# Nanobody substitutions against an Actinomycetes tetratricopeptide repeat protein

Target sequence: MRKRALDLLKGTADRRVKAATWDAYGYAHHQLGQHQQATDCYRQTLELYRHLGERFGEAETLTRLGDSHHAADETAAARDTWQRALAILDDLGHPDAVQVRTTLNTLT

Starting nanobody, numbered sequentially along the chain: QVQLQESGGGLVQAGGSLRLSCAASERSFIIIIMGWFRQAPGREREFLAQIIWHINYKYYAESVKDRTTISRDNAKNTVYLEMNNLNADDTGIYFCAATVLEKGGDPGEFAYWGQGTQVTVSS

In silico complex, binder last:
């Protein structure tokens, strides 16, 4: 009998593991060029991280969501999403802000 | 098609450890999750551990979490299971399983399983 990874989590109710799982599906869809499916998965991830107060996880997810928007030629959405990630990273004083700022500066 | 090949089973003394590995065939898929299950005679297949591949995030069954380690080698598409302080109840067939994403596949399923490797714990 086949089993789904998310079904294994129902009895634990571990929202961190669930967020990481949604992120993994989003990343896989992105790598296959399936950008709508990627963005749908990342929105699930964001909802969970926001609920958990996991600010760095939220910023990482926003960065990947921006990458997916960019790959889909949705430049305005990509810019907006990366700006949200940058705002969180700057507030945290996190060095990843440098990478995201560089990415934003390469847009025209 | 993904093919999974387990290795590292065999006879182990009680109180000892097992070290299993499982290599996934390369090409045309994205690994999402790899995991380990086992099946003792007359029992249902039991989840042991899984790893969310791209961020190396590990999740363990409560019954074994204090003596079990899952890990991966991304370059080799290989997942590992270590379990310490074995006892007779750990005897069974150990299976590697994977969730992958490929064109036309059903996402979210452990759709791919190895043939299993026998681990026998002697007292």
């Amino acid at each position: 009998m086949r089993k789904r990874a998310l079904d294994l989590l129902k009895g634990t109710a571990d929202r961190r593991v669930k967020a990481a799982t949604w992120d993994a599906y989003g990343y896989a869809h992105h790598q296959l060029g399936q950008h709508q499916q990627a963005t749908d998965c990342y929105r699930q991830t964001l909802e969970l991280y926001r609920h958990l107060g996991e600010r760095f996880g939220e910023a990482e997810t926003l960065t990947r969501l921006g990458d997916s928007h960019h790959a889909a030629d949705e430049t305005a959405a990509a810019r907006d999403t990366w700006q949200r990630a940058l705002a969180i990273l700057d507030d945290l004083g996190h060095p990843d802000a440098v990478q995201v700022r560089t990415t934003l500066n390469t847009l025209t | 098609q993904v093919q999974l090949q387990e290795s590292g089973g065999g006879l182990v003394q009680a109180g000892g450890s097992l070290r299993l590995s499982c290599a996934a065939s390369e090409r045309s898929f994205i690994i999402i999750i790899m995991g380990w299950f086992r099946q003792a005679p007359g029992r249902e297949r039991e989840f042991l551990a899984q790893i969310i591949w791209h961020i190396n995030y590990k999740y363990y069954a409560e019954s074994v979490k204090d003596r079990t380690t899952i890990s991966r080698d991304n370059a080799k598409n290989t997942v590992y299971l270590e379990m310490n302080n074995l006892n007779a109840d750990d005897t069974g067939i150990y299976f590697c399983a994977a969730t992958v994403l490929e064109k036309g596949g059903d996402p979210g399923e452990f759709a791919y399983w190895g043939q299993g490797t026998q681990v026998t714990v002697s007292s």

Every structure and effect described here comes from computational prediction, not from measurement.

## Hydrophobic contacts of the three CDRs

Trial 1. What does Y59A+L101I, in CDR2 and CDR3, do to the starting nanobody?

Prediction: Modelled binding is essentially unchanged, so the starting design remains the reference for comparison. Binder A59 still touches target V17, as the tyrosine does. Binder I101 keeps the leucine's contacts with target A28 and L32 but misses H29. Elsewhere, binder I30 leaves target A28 and L32, while binder W113 meets target K3.

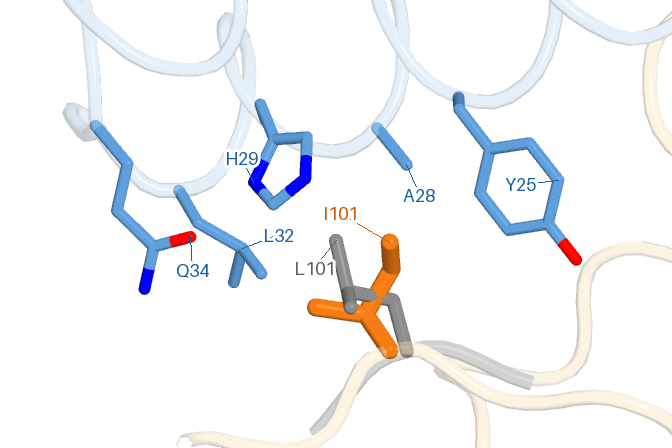
L101I near target A28, H29 and L32, with the old side chain gray, the new one orange and target residues blue. Dashes in these pictures mark polar contacts in a single prediction; a bond that most other predictions lack is treated as absent in the text.

Trial 2. How does I52E+G108A, in CDR2 and CDR3, compare with the reference?

Prediction: Predicted affinity decreases sharply. In the reference, binder I52 rests against target A20 and T21, and binder G108 forms a backbone hydrogen bond with target A5. The variant cannot be placed reliably. A charge on a largely nonpolar patch may be costly, as may the loss of glycine's flexibility, but the pair does not separate these effects.

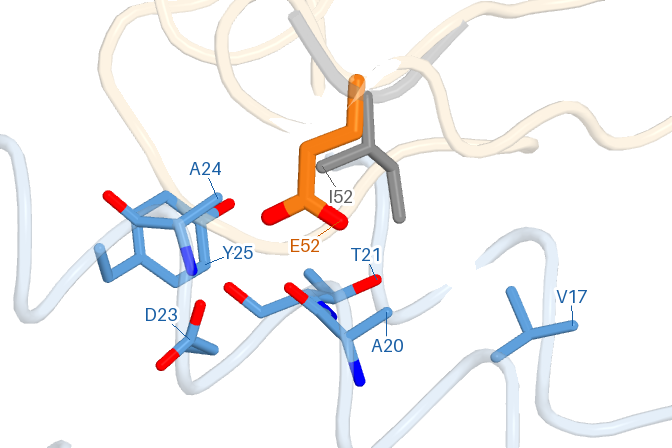
I52E near target A20 and T21, with the variant laid onto the earlier design's pose.

Trial 3. What follows from I33T+P107M, in CDR1 and CDR3?

Prediction: The modelled interaction gets stronger, and both substitutions enter the reference. Binder I33 only grazes target A5 and T21, and binder T33, P107 and M107 make no lasting target contact, so direct contacts do not explain the gain. The nanobody shifts, bringing its F47, K103 and E109 against target K10, L32 and Y25, respectively. A change in loop shape may be responsible.

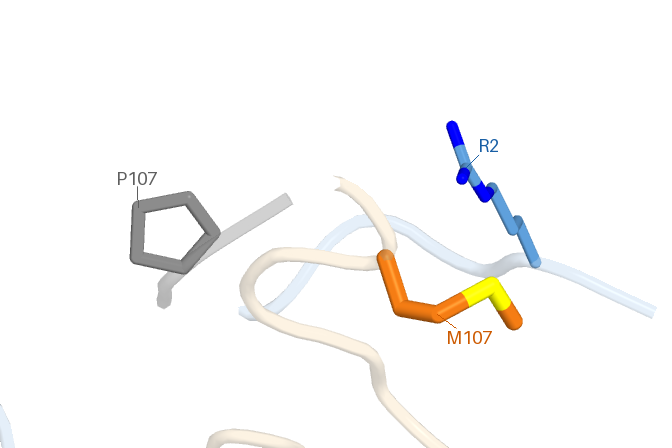
P107M and target R2, with the earlier binder laid onto the variant's pose.

Trial 4. What is the effect of I32L+I52P, in CDR1 and CDR2?

Prediction: Predicted binding is greatly reduced. In the reference, both isoleucines lie along a target helix, binder I32 against target A24 and Y25, and binder I52 against target A20 and T21. No dependable arrangement emerges for the variant. Proline may distort CDR2, or leucine's different branching may fit the helix poorly.

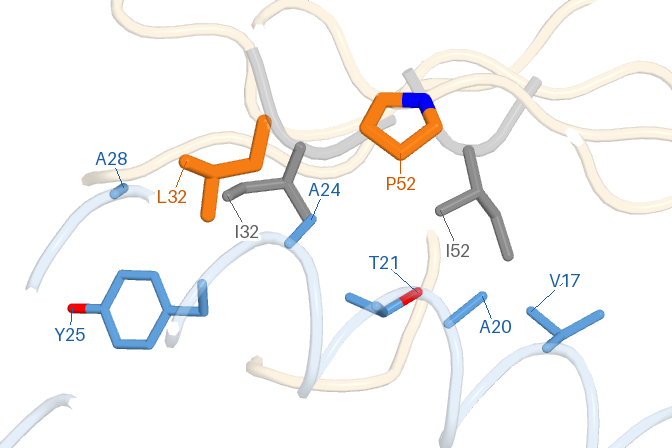
I32L+I52P beside target A20, T21, A24 and Y25.

## CDR3 and the tip of CDR2

Trial 5. How does the nanobody respond to E109M in CDR3?

Prediction: The modelled interaction gets weaker. Binder E109 touches target Y25 and hydrogen bonds to it. Methionine keeps the touch but loses that bond, adding contact with target L6 and a backbone hydrogen bond to target A5. The nanobody shifts, gaining a salt bridge from its E102 to target R2 while its I30, F47 and I52 lose contacts. The gains apparently fail to cover the losses.

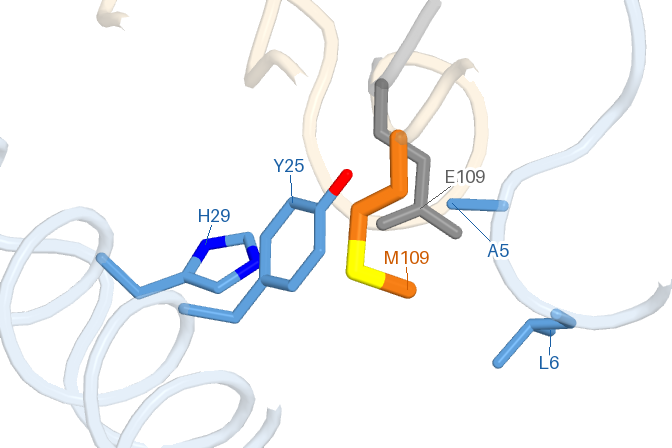
E109M among target A5, L6, Y25 and H29.

Trial 6. What happens with I55G in CDR2?

Prediction: Predicted affinity decreases steeply. Binder I55 only brushes target A20 and R64, and glycine has no steady contact, a difference that seems too small to explain the outcome. However, the nanobody moves, and its I30 leaves target A28, Q31 and L32. Glycine may loosen a loop that helps position the rest of the interface.

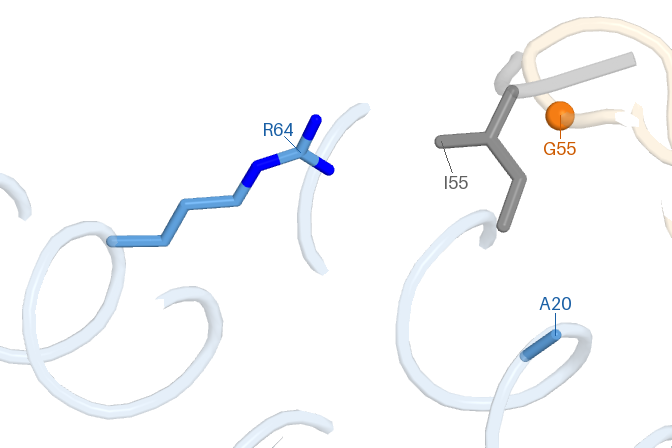
I55G near target A20 and R64.

Trial 7. How does H54W+M107D, in CDR2 and CDR3, fare?

Prediction: The modelled interaction gets much weaker. In the reference, binder H54 hydrogen bonds to target D23 and nestles against A24 and Y27 of the same helix, while binder M107 has no regular partner. The variant's placement is uncertain. Tryptophan may be too bulky for the histidine's site, though the new charge in CDR3 could also matter.

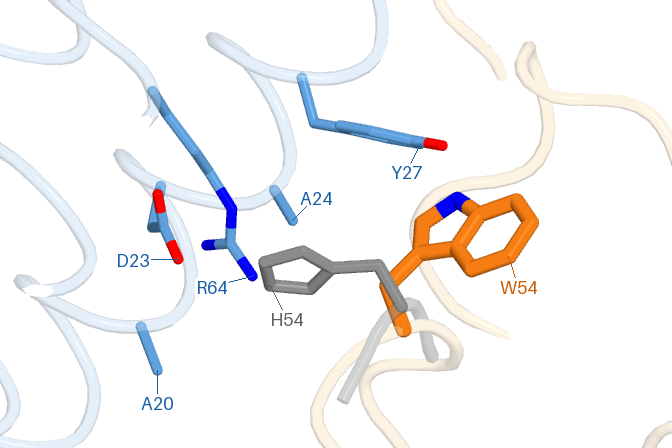
H54W beside target D23, A24 and Y27.

Trial 8. What does T99S+L101T do within CDR3?

Prediction: Expected binding is strongly reduced. In the reference, binder T99 meets target A5 and Y25, and binder L101 covers target A28, H29 and L32. The variant yields no trustworthy complex. Both substitutions shrink the nonpolar surface of their side chains, which plausibly leaves this part of the target poorly covered.

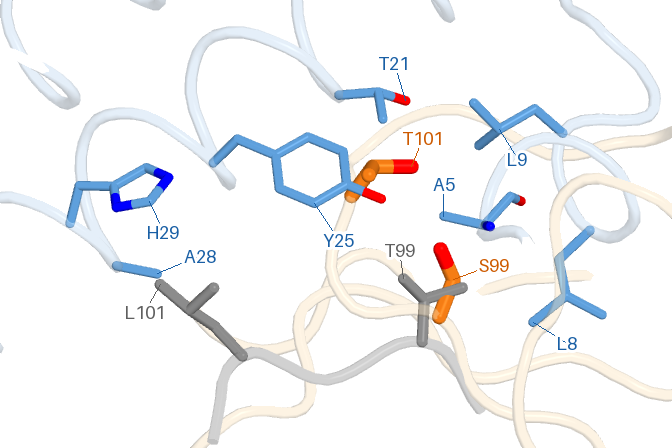
T99S+L101T near target A5, Y25, A28 and H29, with the variant laid onto the earlier design's pose.

Trial 9. What comes of L101F+A111N, also in CDR3?

Prediction: Predicted affinity increases, making this variant the reference. Binder F101 retains target A28, H29 and L32 and adds Y25, while binder N111 gives up the alanine's contact with target L8. The nanobody shifts, setting its M107 against target T21 and W22. The broader aromatic side chain may cover the helix more fully, although neither substitution is tested alone.

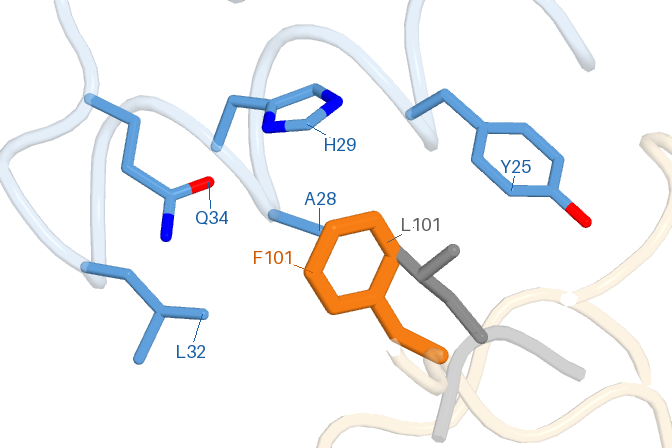
L101F beside target Y25, A28, H29 and L32.

Trial 10. How does H54R+D106N, in CDR2 and CDR3, affect the interaction?

Prediction: Computed binding is reduced. Binder R54 replaces the histidine's hydrogen bond to target D23 with a salt bridge, but it loses target A24 and sits close to the positively charged target R64. Repulsion may offset the new attraction. Binder position 106 makes only glancing contact before and after, though its substitution may contribute.

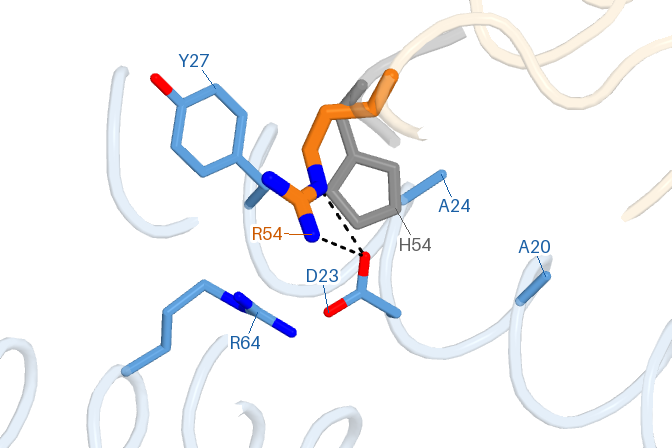
H54R among target D23, A24, Y27 and R64.

Trial 11. What is the outcome of T99F+G108W in CDR3?

Prediction: There is a decrease in predicted affinity. Binder F99 presses against target A5 and Y25, where threonine only skims Y25. Binder W108 keeps the backbone hydrogen bond to target A5 and touches target L6, T21, W22 and Y25. However, the glycine's backbone bond to target Y25 disappears, and binder M107 leaves target T21. The added bulk may displace interactions worth more than those it creates.

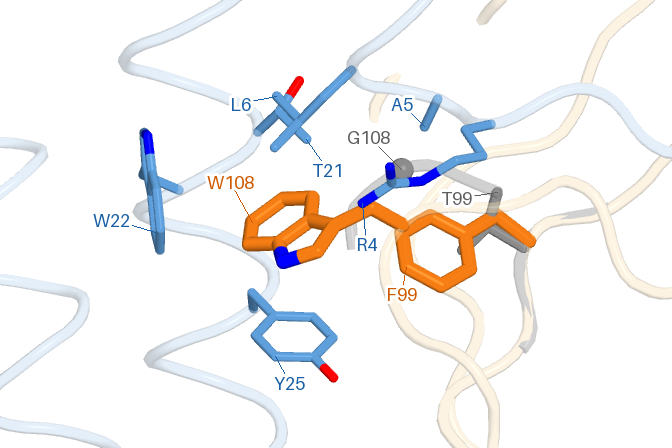
T99F+G108W near target A5, L6, T21, W22 and Y25.

## CDR2 and its neighbors along the target helices

Trial 12. How does Y57D+G108S, in CDR2 and CDR3, compare with the reference?

Prediction: The modelled interaction gets far weaker. In the reference, binder Y57 lies over target V17 and A20, and the backbone of binder G108 hydrogen bonds to target A5 and Y25. The variant has no convincing position on the target. Aspartate probably suits the nonpolar patch poorly, and serine may disturb a backbone shape that glycine allows.

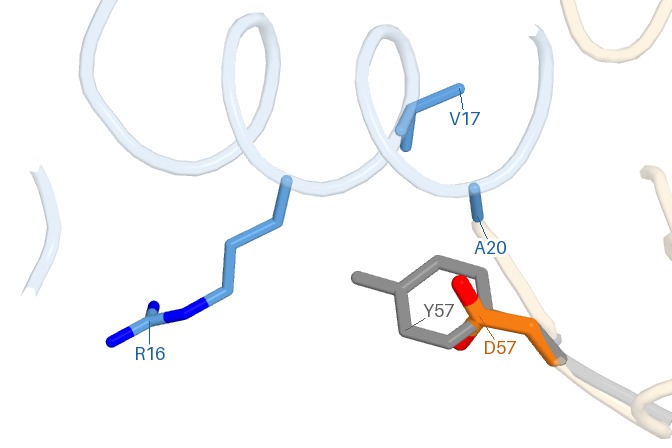
Y57D near target R16, V17 and A20, with the variant laid onto the earlier design's pose.

Trial 13. What does Y59F do in CDR2?

Prediction: Predicted binding is improved, and the substitution joins the reference. Binder Y59 contacts target L9 and V17, whereas phenylalanine sits against target R16, V17 and A20. Nearby, binder Y57 leaves target V17 and A20 and hydrogen bonds to target E60. Removing the hydroxyl may let the ring settle onto the nonpolar patch, freeing its neighbor for a polar partner.

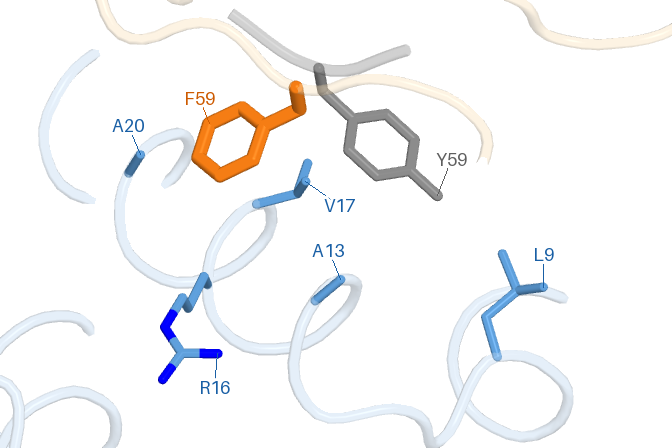
Y59F beside target L9, R16, V17 and A20.

Trial 14. What follows from I55F+D106S, in CDR2 and CDR3?

Prediction: Expected affinity decreases. Binder I55 has only light contacts, but F55 lies against target D23, A24, Y27 and R64, the site used by binder H54. That histidine loses target D23 and A24, including its hydrogen bond, which suggests that the new ring crowds it out. Binder position 106 grazes target Y25 either way.

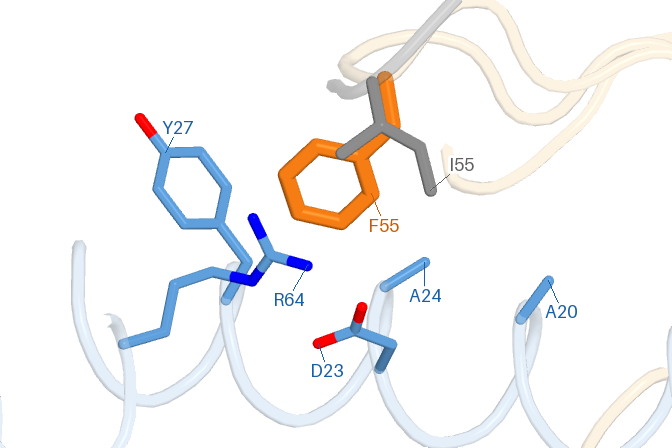
I55F among target D23, A24, Y27 and R64.

Trial 15. How does the nanobody respond to H54R+F101H, in CDR2 and CDR3?

Prediction: A large reduction in predicted binding follows. In the reference, binder H54 bonds to target D23, and binder F101 spans target Y25, A28, H29 and L32. The variant's contacts cannot be assigned with confidence. Arginine may again be repelled by target R64, while the more polar histidine may be a poor replacement for phenylalanine.

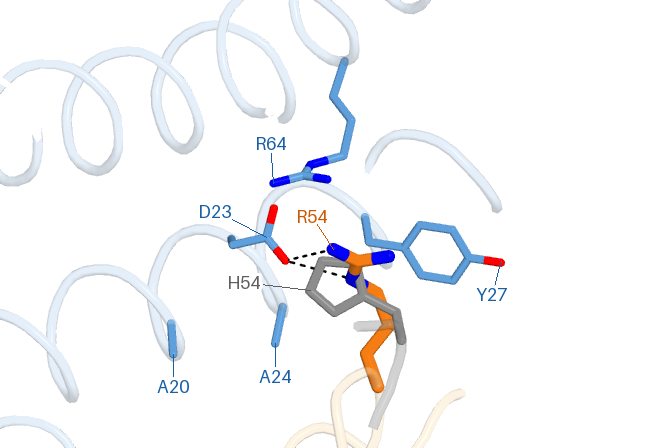
H54R near target D23, Y27 and R64.

Trial 16. What is the effect of I32P+H54N, in CDR1 and CDR2?

Prediction: Computed affinity decreases greatly. In the reference, binder I32 touches target A24 and Y25, and binder H54 meets target D23, A24, Y27 and R64. The variant cannot be positioned reliably. Proline may bend CDR1, and asparagine, though able to hydrogen bond, lacks the histidine's ring surface.

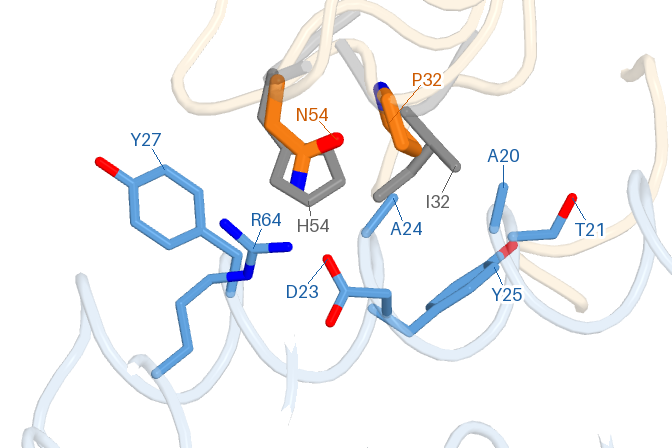
I32P+H54N near target D23, A24, Y25 and Y27, with the variant laid onto the earlier design's pose.

## The whole interface

The best design comes from trial 13 and carries I33T+Y59F+L101F+P107M+A111N. Its predicted binding is greatly improved over the start, and its interface is modelled with confidence.

Final nanobody: QVQLQESGGGLVQAGGSLRLSCAASERSFIIITMGWFRQAPGREREFLAQIIWHINYKFYAESVKDRTTISRDNAKNTVYLEMNNLNADDTGIYFCAATVFEKGGDMGEFNYWGQGTQVTVSS

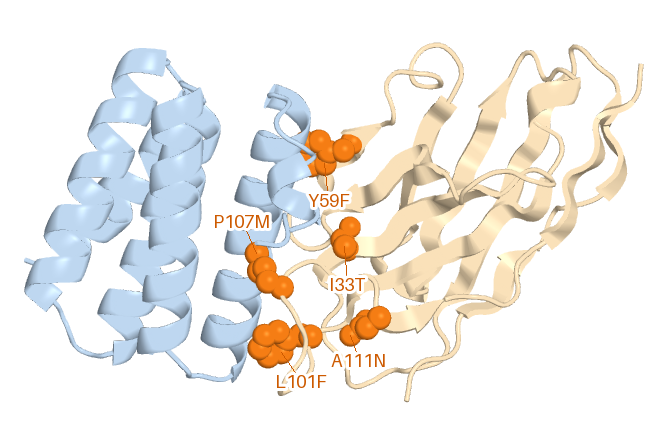
The final complex, with the target pale blue, the binder pale orange and side chains that differ from the start as orange spheres.

The predictions favor nonpolar coverage of the target helix from R16 to L32. Binder I30, I32 and I52 supply aliphatic side chains against its alanines, and binder M107 lies against target T21, W22 and Y25. Phenylalanines at binder positions 59 and 101 cover the two ends, though only Y59F shows its benefit in isolation.

They also favor keeping well-placed hydrogen bonds: binder H54 to target D23, binder Y57 to target E60, and the backbone of binder G108 to target Y25. Binder I55 is preferred to glycine, and binder E109 to methionine.

Judging from paired substitutions, the predictions disfavor acidic residues at binder positions 52 and 57, proline at 32 and 52, polar residues at 101 and the tested replacements of H54 or G108. Added bulk also appears unfavorable where it displaces an existing hydrogen bond, even when it brings new contacts.